Side-chain swaps in a minibinder against a NIPSNAP domain-containing protein

The target was the NIPSNAP domain-containing protein of Levilactobacillus brevis.

Target sequence: MIELEGFPVIQGREVVVHEWMKFLQDHQAAVIETLPAEHMRVESLFSTTINGRLYLFWYSLQSAKGADVSTSTSWVDQQHVAYWRQCIDEGQPSLKMKLENHFESTIDH

Starting binder sequence: RPLKAPSKKSDEELKENLAALKKQLKINLRKLAEAEADDSKSKEENEEAIDQIKRIIAFVLQQMIAILEEMAKRQ

Here is the predicted structure of the unmutated complex.
């Protein structure tokens, strides 16, 4: 299953988003350890500004339905959830992308 | 991974999440009792382990409350 969804950041929380992204980068090994329980093969985060508002986009490649992050007891996921609550504007809709095509090559693997 | 608000989850998703959280609560309450009874560690090591488990329990309870509040709204 491949998903891509963009979430609006609360205006004024952009500095906290940078702290959040640095936190994930600084703790990459611990983040990777949480992925098997979610059946997550690939997770990538992107940011962009749309009409003056910062958005965070989650790309995910999962082999099966995984555990919901709200049920995780890992310390990195607890901090991730805390950042989500500080930064994501739940009062505005997300941008959910429809998967139209997916191609994978094995040439370099 | 995105954290979807309980209001954006189906009834089935809420029930699944609540069941998973109840299981984690039971596991961590048992771990807490074991850590409080453990005398094989230094006092500082034991206190840190207990604090860590308590933080997990608080987090689990917070998520459960949010789900239960949403389920009550749907009644």
């Amino acid at each position: 299953m491949i998903e891509l969804e963009g979430f609006p950041v609360i205006q004024g929380r952009e500095v906290v988003v940078h702290e959040w992204m640095k936190f994930l980068q600084d703790h990459q090994a611990a983040v990777i350890e949480t992925l098997p329980a979610e059946h997550m093969r690939v997770e990538s985060l992107f940011s962009t500004t749309i009409n003056g508002r910062l958005y965070l986009f989650w790309y995910s490649l999962q082999s099966a339905k995984g555990a919901d992050v709200s049920t995780s007891t890992s310390w990195v996921d607890q901090q991730h959830v805390a950042y989500w609550r500080q930064c994501i504007d739940e009062g505005q809709p997300s941008l959910k992308m429809k998967l139209e095509n997916h191609f994978e090559s094995t040439i370099d693997h | 991974r995105p954290l979807k608000a309980p209001s954006k989850k189906s009834d089935e998703e809420l029930k699944e999440n609540l069941a998973a959280l109840k299981k984690q609560l039971k596991i961590n309450l048992r771990k807490l009792a074991e850590a409080e009874a453990d005398d094989s560690k230094s006092k500082e090591e034991n206190e840190e382990a207990i604090d860590q488990i308590k933080r997990i329990i608080a987090f689990v309870l917070q998520q459960m409350i949010a789900i239960l509040e949403e389920m009550a709204k749907r009644q």

All structures were computed, and the changes in binding estimated from them have not been tested by experiment.

(1) The first mutant carried K9->T, N17->Q and L21->Y. In the starting parent, K9 formed a salt bridge with target D68, N17 lay against D68 and T71, and L21 also met T71. Predicted binding fell sharply, and no reliable pose emerged. Lost charge pairing or crowding by tyrosine could have been responsible.

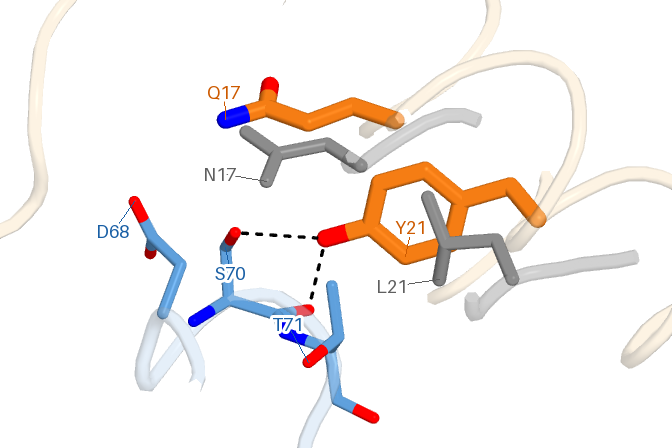
L21->Y and N17->Q, with old side chains gray, new ones orange, and target D68, S70 and T71 blue. These views use one predicted model apiece and draw its polar contacts as dashes; a bond that most other predictions lack is treated as absent in the text.

(2) L21->Y was next combined with K8->L and Q63->N. Binder L21 touched target T71, K8 grazed E90, and Q63 hydrogen-bonded to R85. The modelled interaction became far weaker, with no dependable placement. Tyrosine, common to both mutants, may have been too bulky beside target T71, although it was never tested alone.

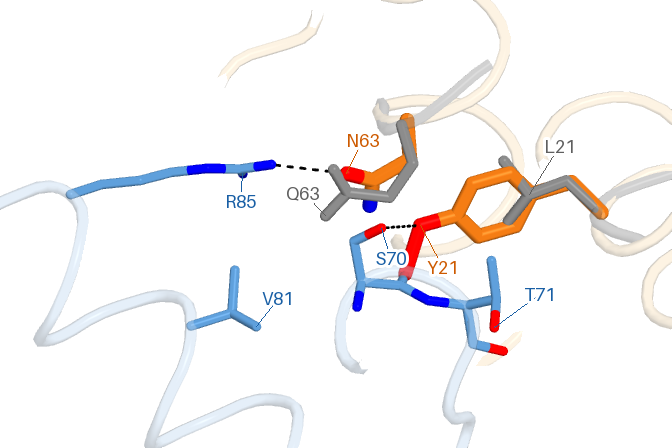
L21->Y and Q63->N near target T71 and R85.

(3) I56->T altered a second-helix residue resting on target T73, while N28->Q and A72->K replaced residues without steady contacts. This mutant was predicted to bind more tightly and became the parent. T56 kept its packing and added a hydrogen bond to target Q78, Q28 brushed T73, and binder K72 stayed free. Threonine, branched like isoleucine but bearing a hydroxyl, plausibly suited this polar patch.

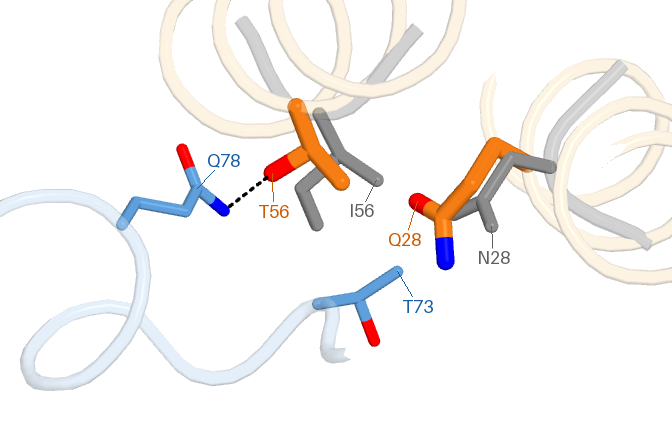
I56->T and N28->Q beside target T73 and Q78.

(4) The swaps were R1->N, E16->N and Q63->M. Binder R1 lay on target M40 and made backbone hydrogen bonds to E43 and H80; E16 paired with target K65, and Q63 with R85. A predicted loss followed. N1 retained the backbone bonds and M63 met target S70, but the K65 salt bridge and R85 hydrogen bond vanished, probably at a cost. Binder K4 paired with target E5 but also approached the like-charged K96.

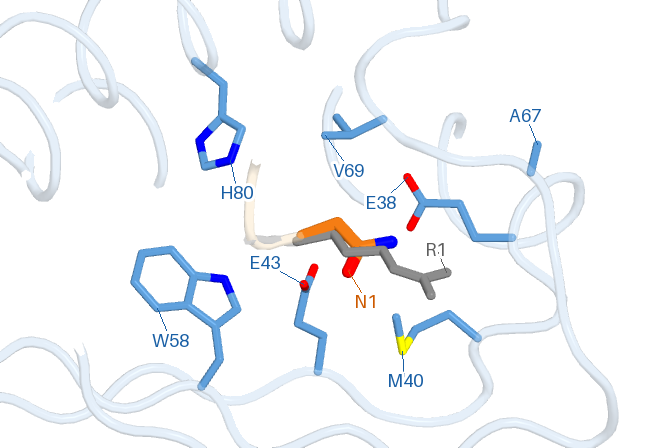
R1->N among target E38, M40, E43 and H80.

(5) L3->V accompanied N17->Y and T56->Y. In the binder's N-terminal loop, L3 nestled among target V69, S70, V81, W84 and R85; N17 met target D68 and T71, and T56 bonded to Q78. Binding was predicted to be greatly impaired, and the pose was uncertain. Valine may have underfilled its site, or the tyrosines crowded theirs.

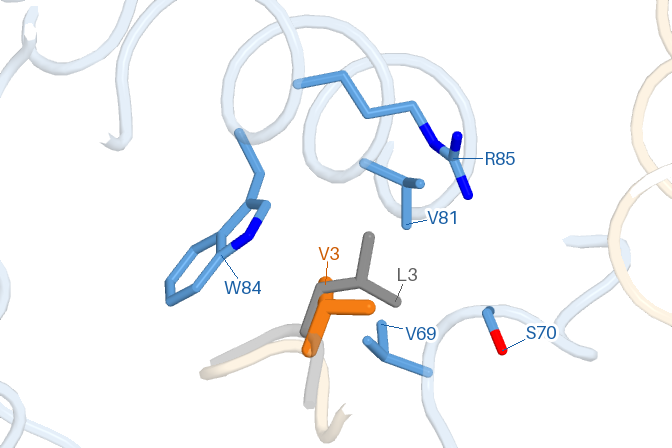
L3->V among target V69, V81 and W84.

(6) Another mutant joined L3->V to E16->H and L21->R, changing the loop leucine and the binder's partners for target K65 and T71. The predicted loss was large, leaving no trustworthy complex. The recurrence cast suspicion on the shorter valine, though removing an acid near target K65 could also have mattered.

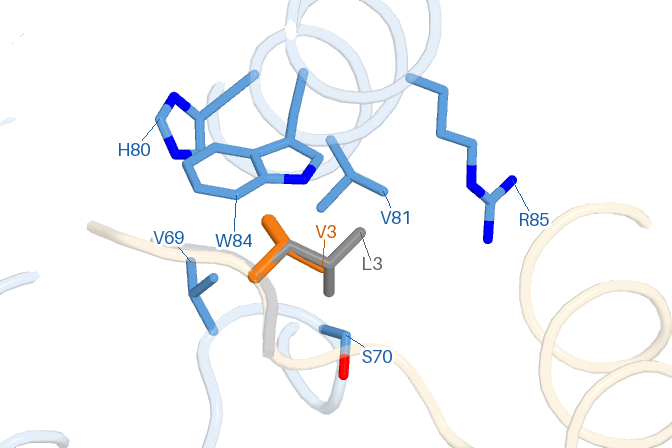
L3->V with target V69, H80, V81 and W84.

(7) R1->W, P2->S and K9->Y all fell in the binder's N-terminal loop. R1 had touched target M40, P2 the aromatic cluster of F7, W58 and W84, and K9 the acidic D68. The mutant was expected to bind far more weakly and could not be placed reliably. Removing two positive charges near target acids, while offering serine to aromatic rings, was probably unfavorable.

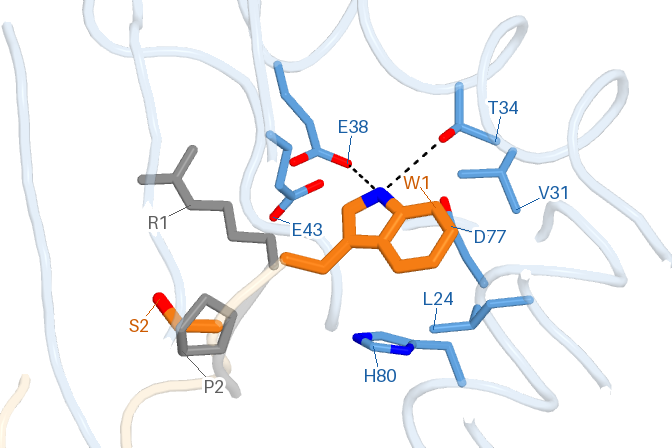
R1->W and P2->S near target E38, E43 and H80.

(8) P2->R, N17->K, Q24->R and T56->L were made together. P2 had faced the target's aromatic cluster, N17 its D68 and T71, Q24 its T73, and T56 its T73 and Q78. Computed binding dropped steeply, without a credible pose. A charge among the aromatic rings and loss of the threonine hydroxyl were both possible causes.

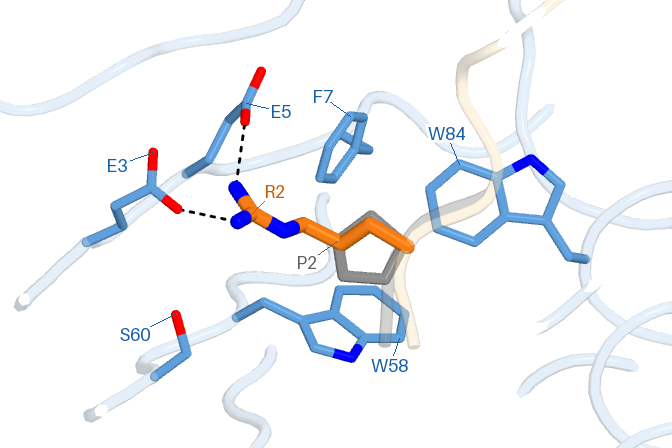
P2->R with target F7, W58 and W84.

(9) R1->K, P2->I and A20->T changed the residues lying against target M40, the aromatic cluster and T71, respectively. The modelled interaction strengthened, and all three were carried forward. K1 formed salt bridges with target E38 and D77 and a hydrogen bond to T34, preserving the backbone bonds to E43 and H80. I2 and T20 kept their predecessors' partners, while binder N17 gained a hydrogen bond to target D68. Lysine's fit between the acids seemed the likeliest explanation, although no swap was isolated.

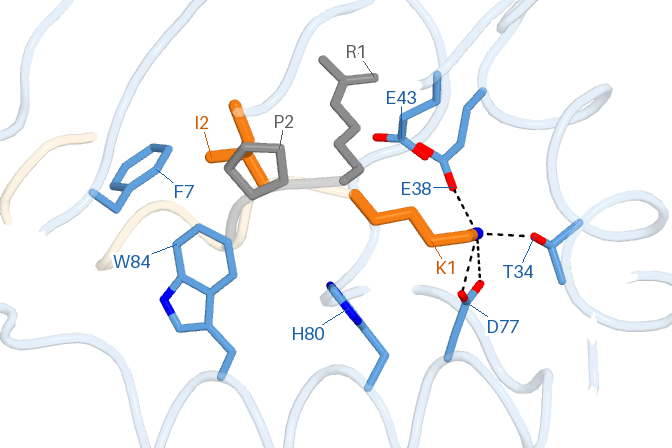
R1->K and P2->I among target F7, T34, E38, D77 and W84.

(10) This mutant combined K1->Y, I2->L, E13->D and T56->S. K1 and I2 occupied the target's acidic and aromatic sites, E13 skimmed target K65, and T56 bonded to Q78. It was predicted to bind much more weakly, with no settled pose. Tyrosine could not replace lysine's salt bridges, which may have contributed.

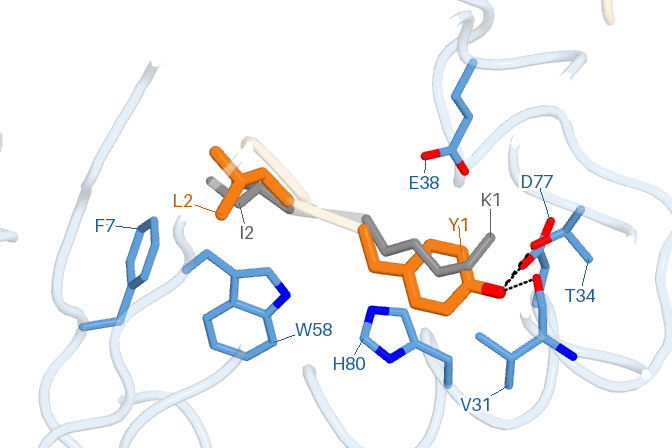
K1->Y and I2->L near target F7, E38, W58 and D77.

(11) L3->Q, E16->A and V60->A replaced the leucine beside target V81 and W84, the partner of target K65, and a valine just reaching T73. Together they were predicted to impair binding. Q3 still met target V69, V81 and W84 but lost S70 and R85, and neither alanine held a contact. Reduced hydrophobic packing and the missing salt bridge were both plausible costs.

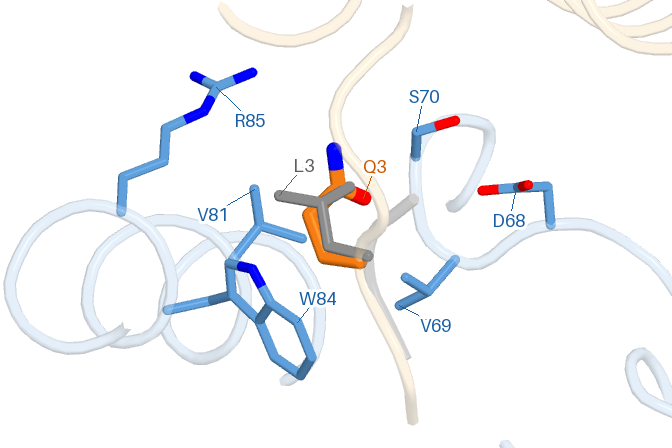
L3->Q among target V69, S70, V81, W84 and R85.

(12) K9->M and E16->D altered the residues paired with target D68 and K65, while Q24->Y altered one resting on T73. The result was a large predicted loss. Y24 covered target T71 and T73, but both salt bridges disappeared, as did the hydrogen bond from binder N17 to D68. Methionine lacks a charge and aspartate was perhaps too short, and the added packing apparently could not compensate.

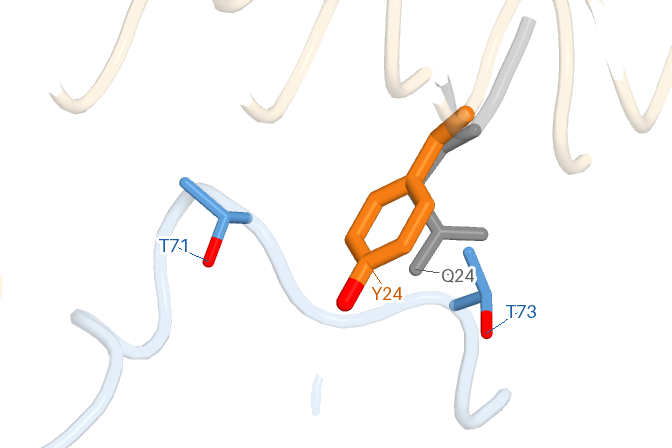
Q24->Y beside target T71 and T73.

(13) The swaps K1->W, Q24->Y, R55->N and F59->N came next. K1 had bridged target E38 and D77, Q24 touched T73, R55 grazed Q78, and F59 lay across Q78 and V81. The modelled interaction weakened greatly and yielded no reliable arrangement. Losing the lysine charge and the phenylalanine ring may have loosened two separate attachments.

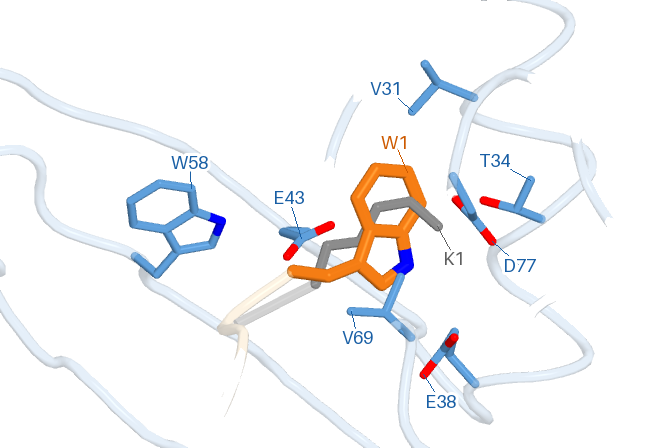
K1->W among target T34, E38, E43 and D77.

(14) K1->V and I2->W, at the target's acidic and aromatic sites, were combined with L21->N and F59->H, whose original side chains covered target T71 and the Q78/V81 patch. Predicted affinity fell far below the parent's, and the pose was unresolved. As with every uncharged replacement at binder position 1, lost charge pairing was a candidate cause, here confounded with tryptophan's bulk and two more polar side chains.

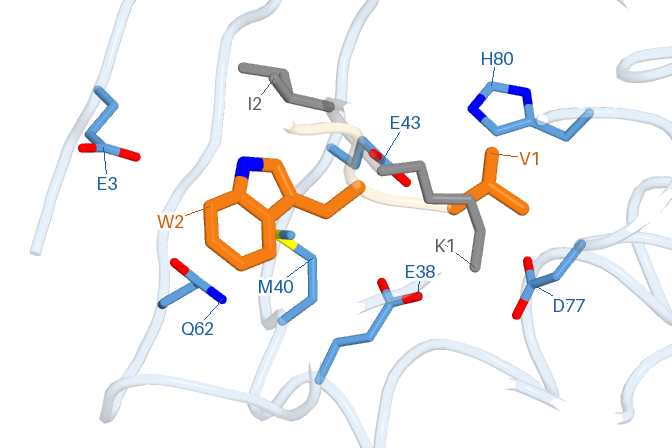
K1->V and I2->W near target E38, E43, D77 and H80.

(15) A5->P and S40->T changed loop residues without steady contacts; Q24->H and V60->L changed helix residues that respectively rested on and grazed target T73. A predicted gain made this mutant the parent. H24 hydrogen-bonded to the backbone of target T71, and both H24 and L60 packed against T73. Binder P5 brushed target E90, and T40 remained free. A closer fit around target T71 and T73 may have outweighed the lost hydrogen bond between binder N17 and target D68.

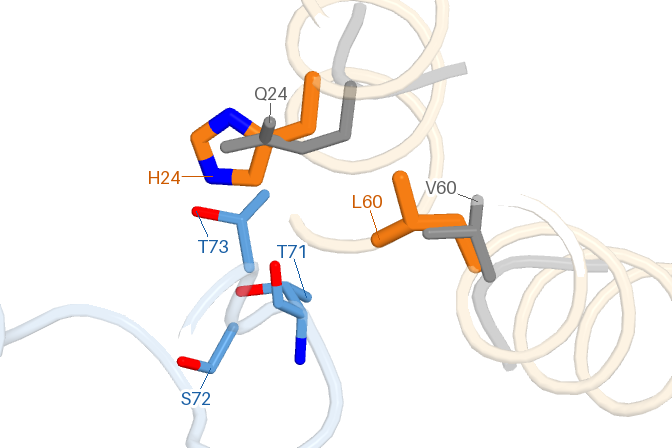
Q24->H and V60->L beside target T71, S72 and T73.

(16) L3->Y replaced the leucine then touching target S70, V81, W84 and R85, alongside K15->E and I27->E at noncontacting first-helix positions. The swaps were predicted to improve binding and were retained. Y3 kept those partners, while binder P5 settled against target E90 and K8 gained a salt bridge and hydrogen bond there. The larger ring may have filled the site better and repositioned the loop, though the glutamates, still without contacts, could have acted indirectly.

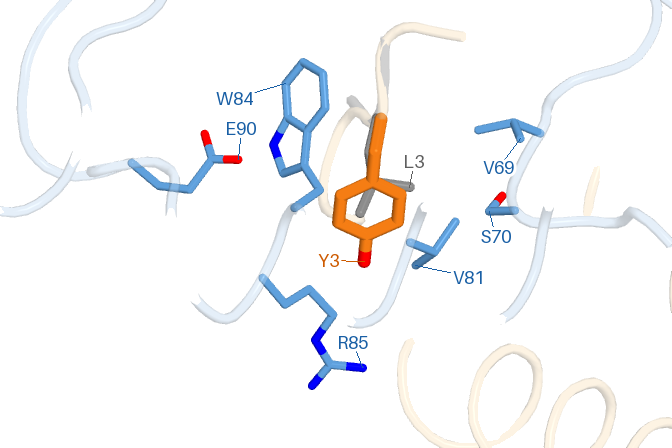
L3->Y among target S70, V81, W84, R85 and E90.

(17) E47->Q, A49->V and I53->T affected second-helix residues with no stable target partners. Predicted binding was essentially unchanged, so the parent was kept. The replacements also made no steady contacts, which probably explained the tolerance.

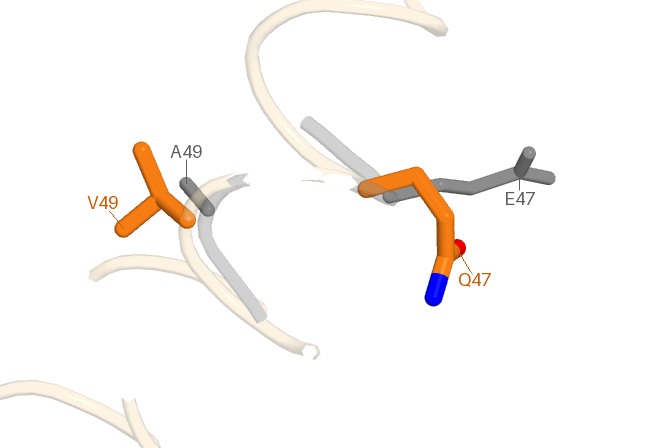
E47->Q and A49->V, with no target residue near enough to draw.

(18) Y3->T was combined with T20->L and Q28->H. The tyrosine lay among target S70, V81, W84 and R85, while T20 and Q28 met target T71 and T73. The modelled interaction grew weaker. L20 and H28 preserved their contacts; T3 hydrogen-bonded to target D68 and touched V69 and W84, but left S70, V81 and R85. Binder K8 also lost its salt bridge to target E90, suggesting that a small residue at position 3 supported the loop less well.

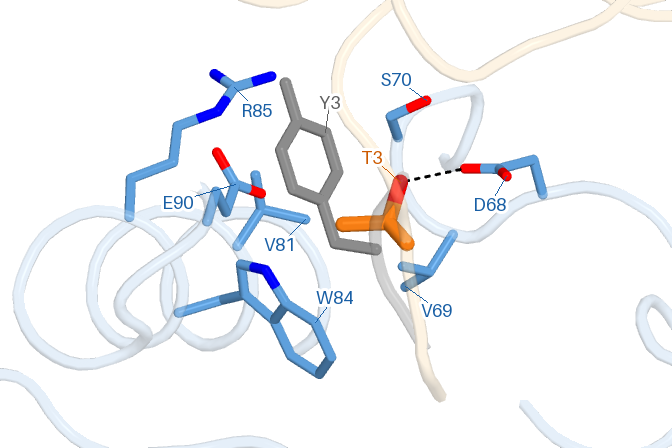
Y3->T among target D68, V69, V81, W84 and R85.

(19) L60->I changed a residue that by then only skimmed target T71 and S72, while I65->A and A66->G changed noncontacting second-helix positions. Computed binding stayed about level, and the swaps were not adopted. I60 lightly touched target T73, so this marginal contact apparently accepted either isomer.

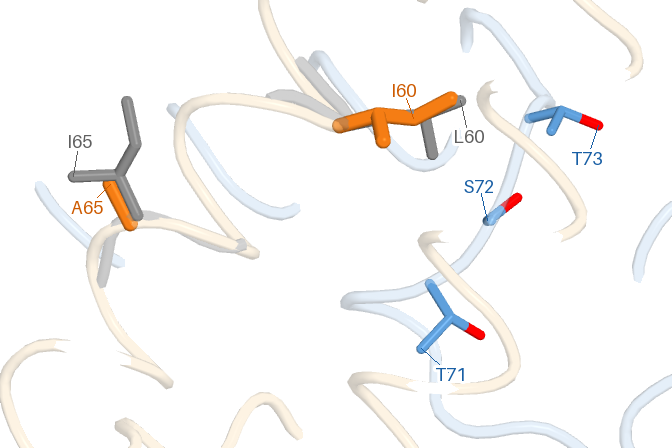
L60->I and I65->A with target T71, S72 and T73.

The best design was mutant 16, predicted to bind far more tightly than the starting binder. It accumulated the swaps of mutants 3, 9, 15 and 16.

Final binder sequence: KIYKPPSKKSDEELEENLATLKKHLKEQLRKLAEAEADDTKSKEENEEAIDQIKRTIAFLLQQMIAILEEMKKRQ

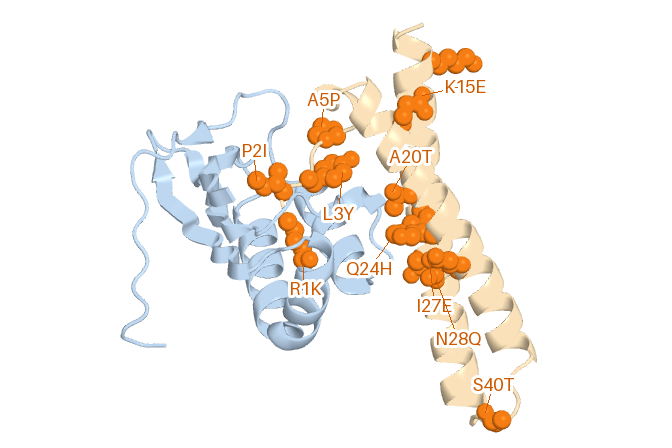
The final complex, with the target pale blue, the binder pale orange, and side chains differing from the start as orange spheres.

The predictions favored an interface anchored by the binder's first three residues: lysine at position 1 between target E38 and D77, hydrophobic isoleucine at 2 against F7, W58 and W84, and a large side chain, preferably tyrosine, at 3 against V81, W84 and R85. Binder K8, K9 and E16 supplied opposite charges to target E90, D68 and K65. Along the helices, the models favored pairing close packing with hydrogen bonds, from H24 to the target T71 backbone and from T56 to target Q78, supported by hydrophobic L21 on target T71 and F59 on target V81.

The changes to avoid, by these predictions, were an uncharged residue at binder position 1, valine, threonine or glutamine at 3, aromatic or polar replacements for L21, and removal of the salt bridges at 9 and 16. Because every mutant carried several swaps, these preferences for individual positions remained inferences.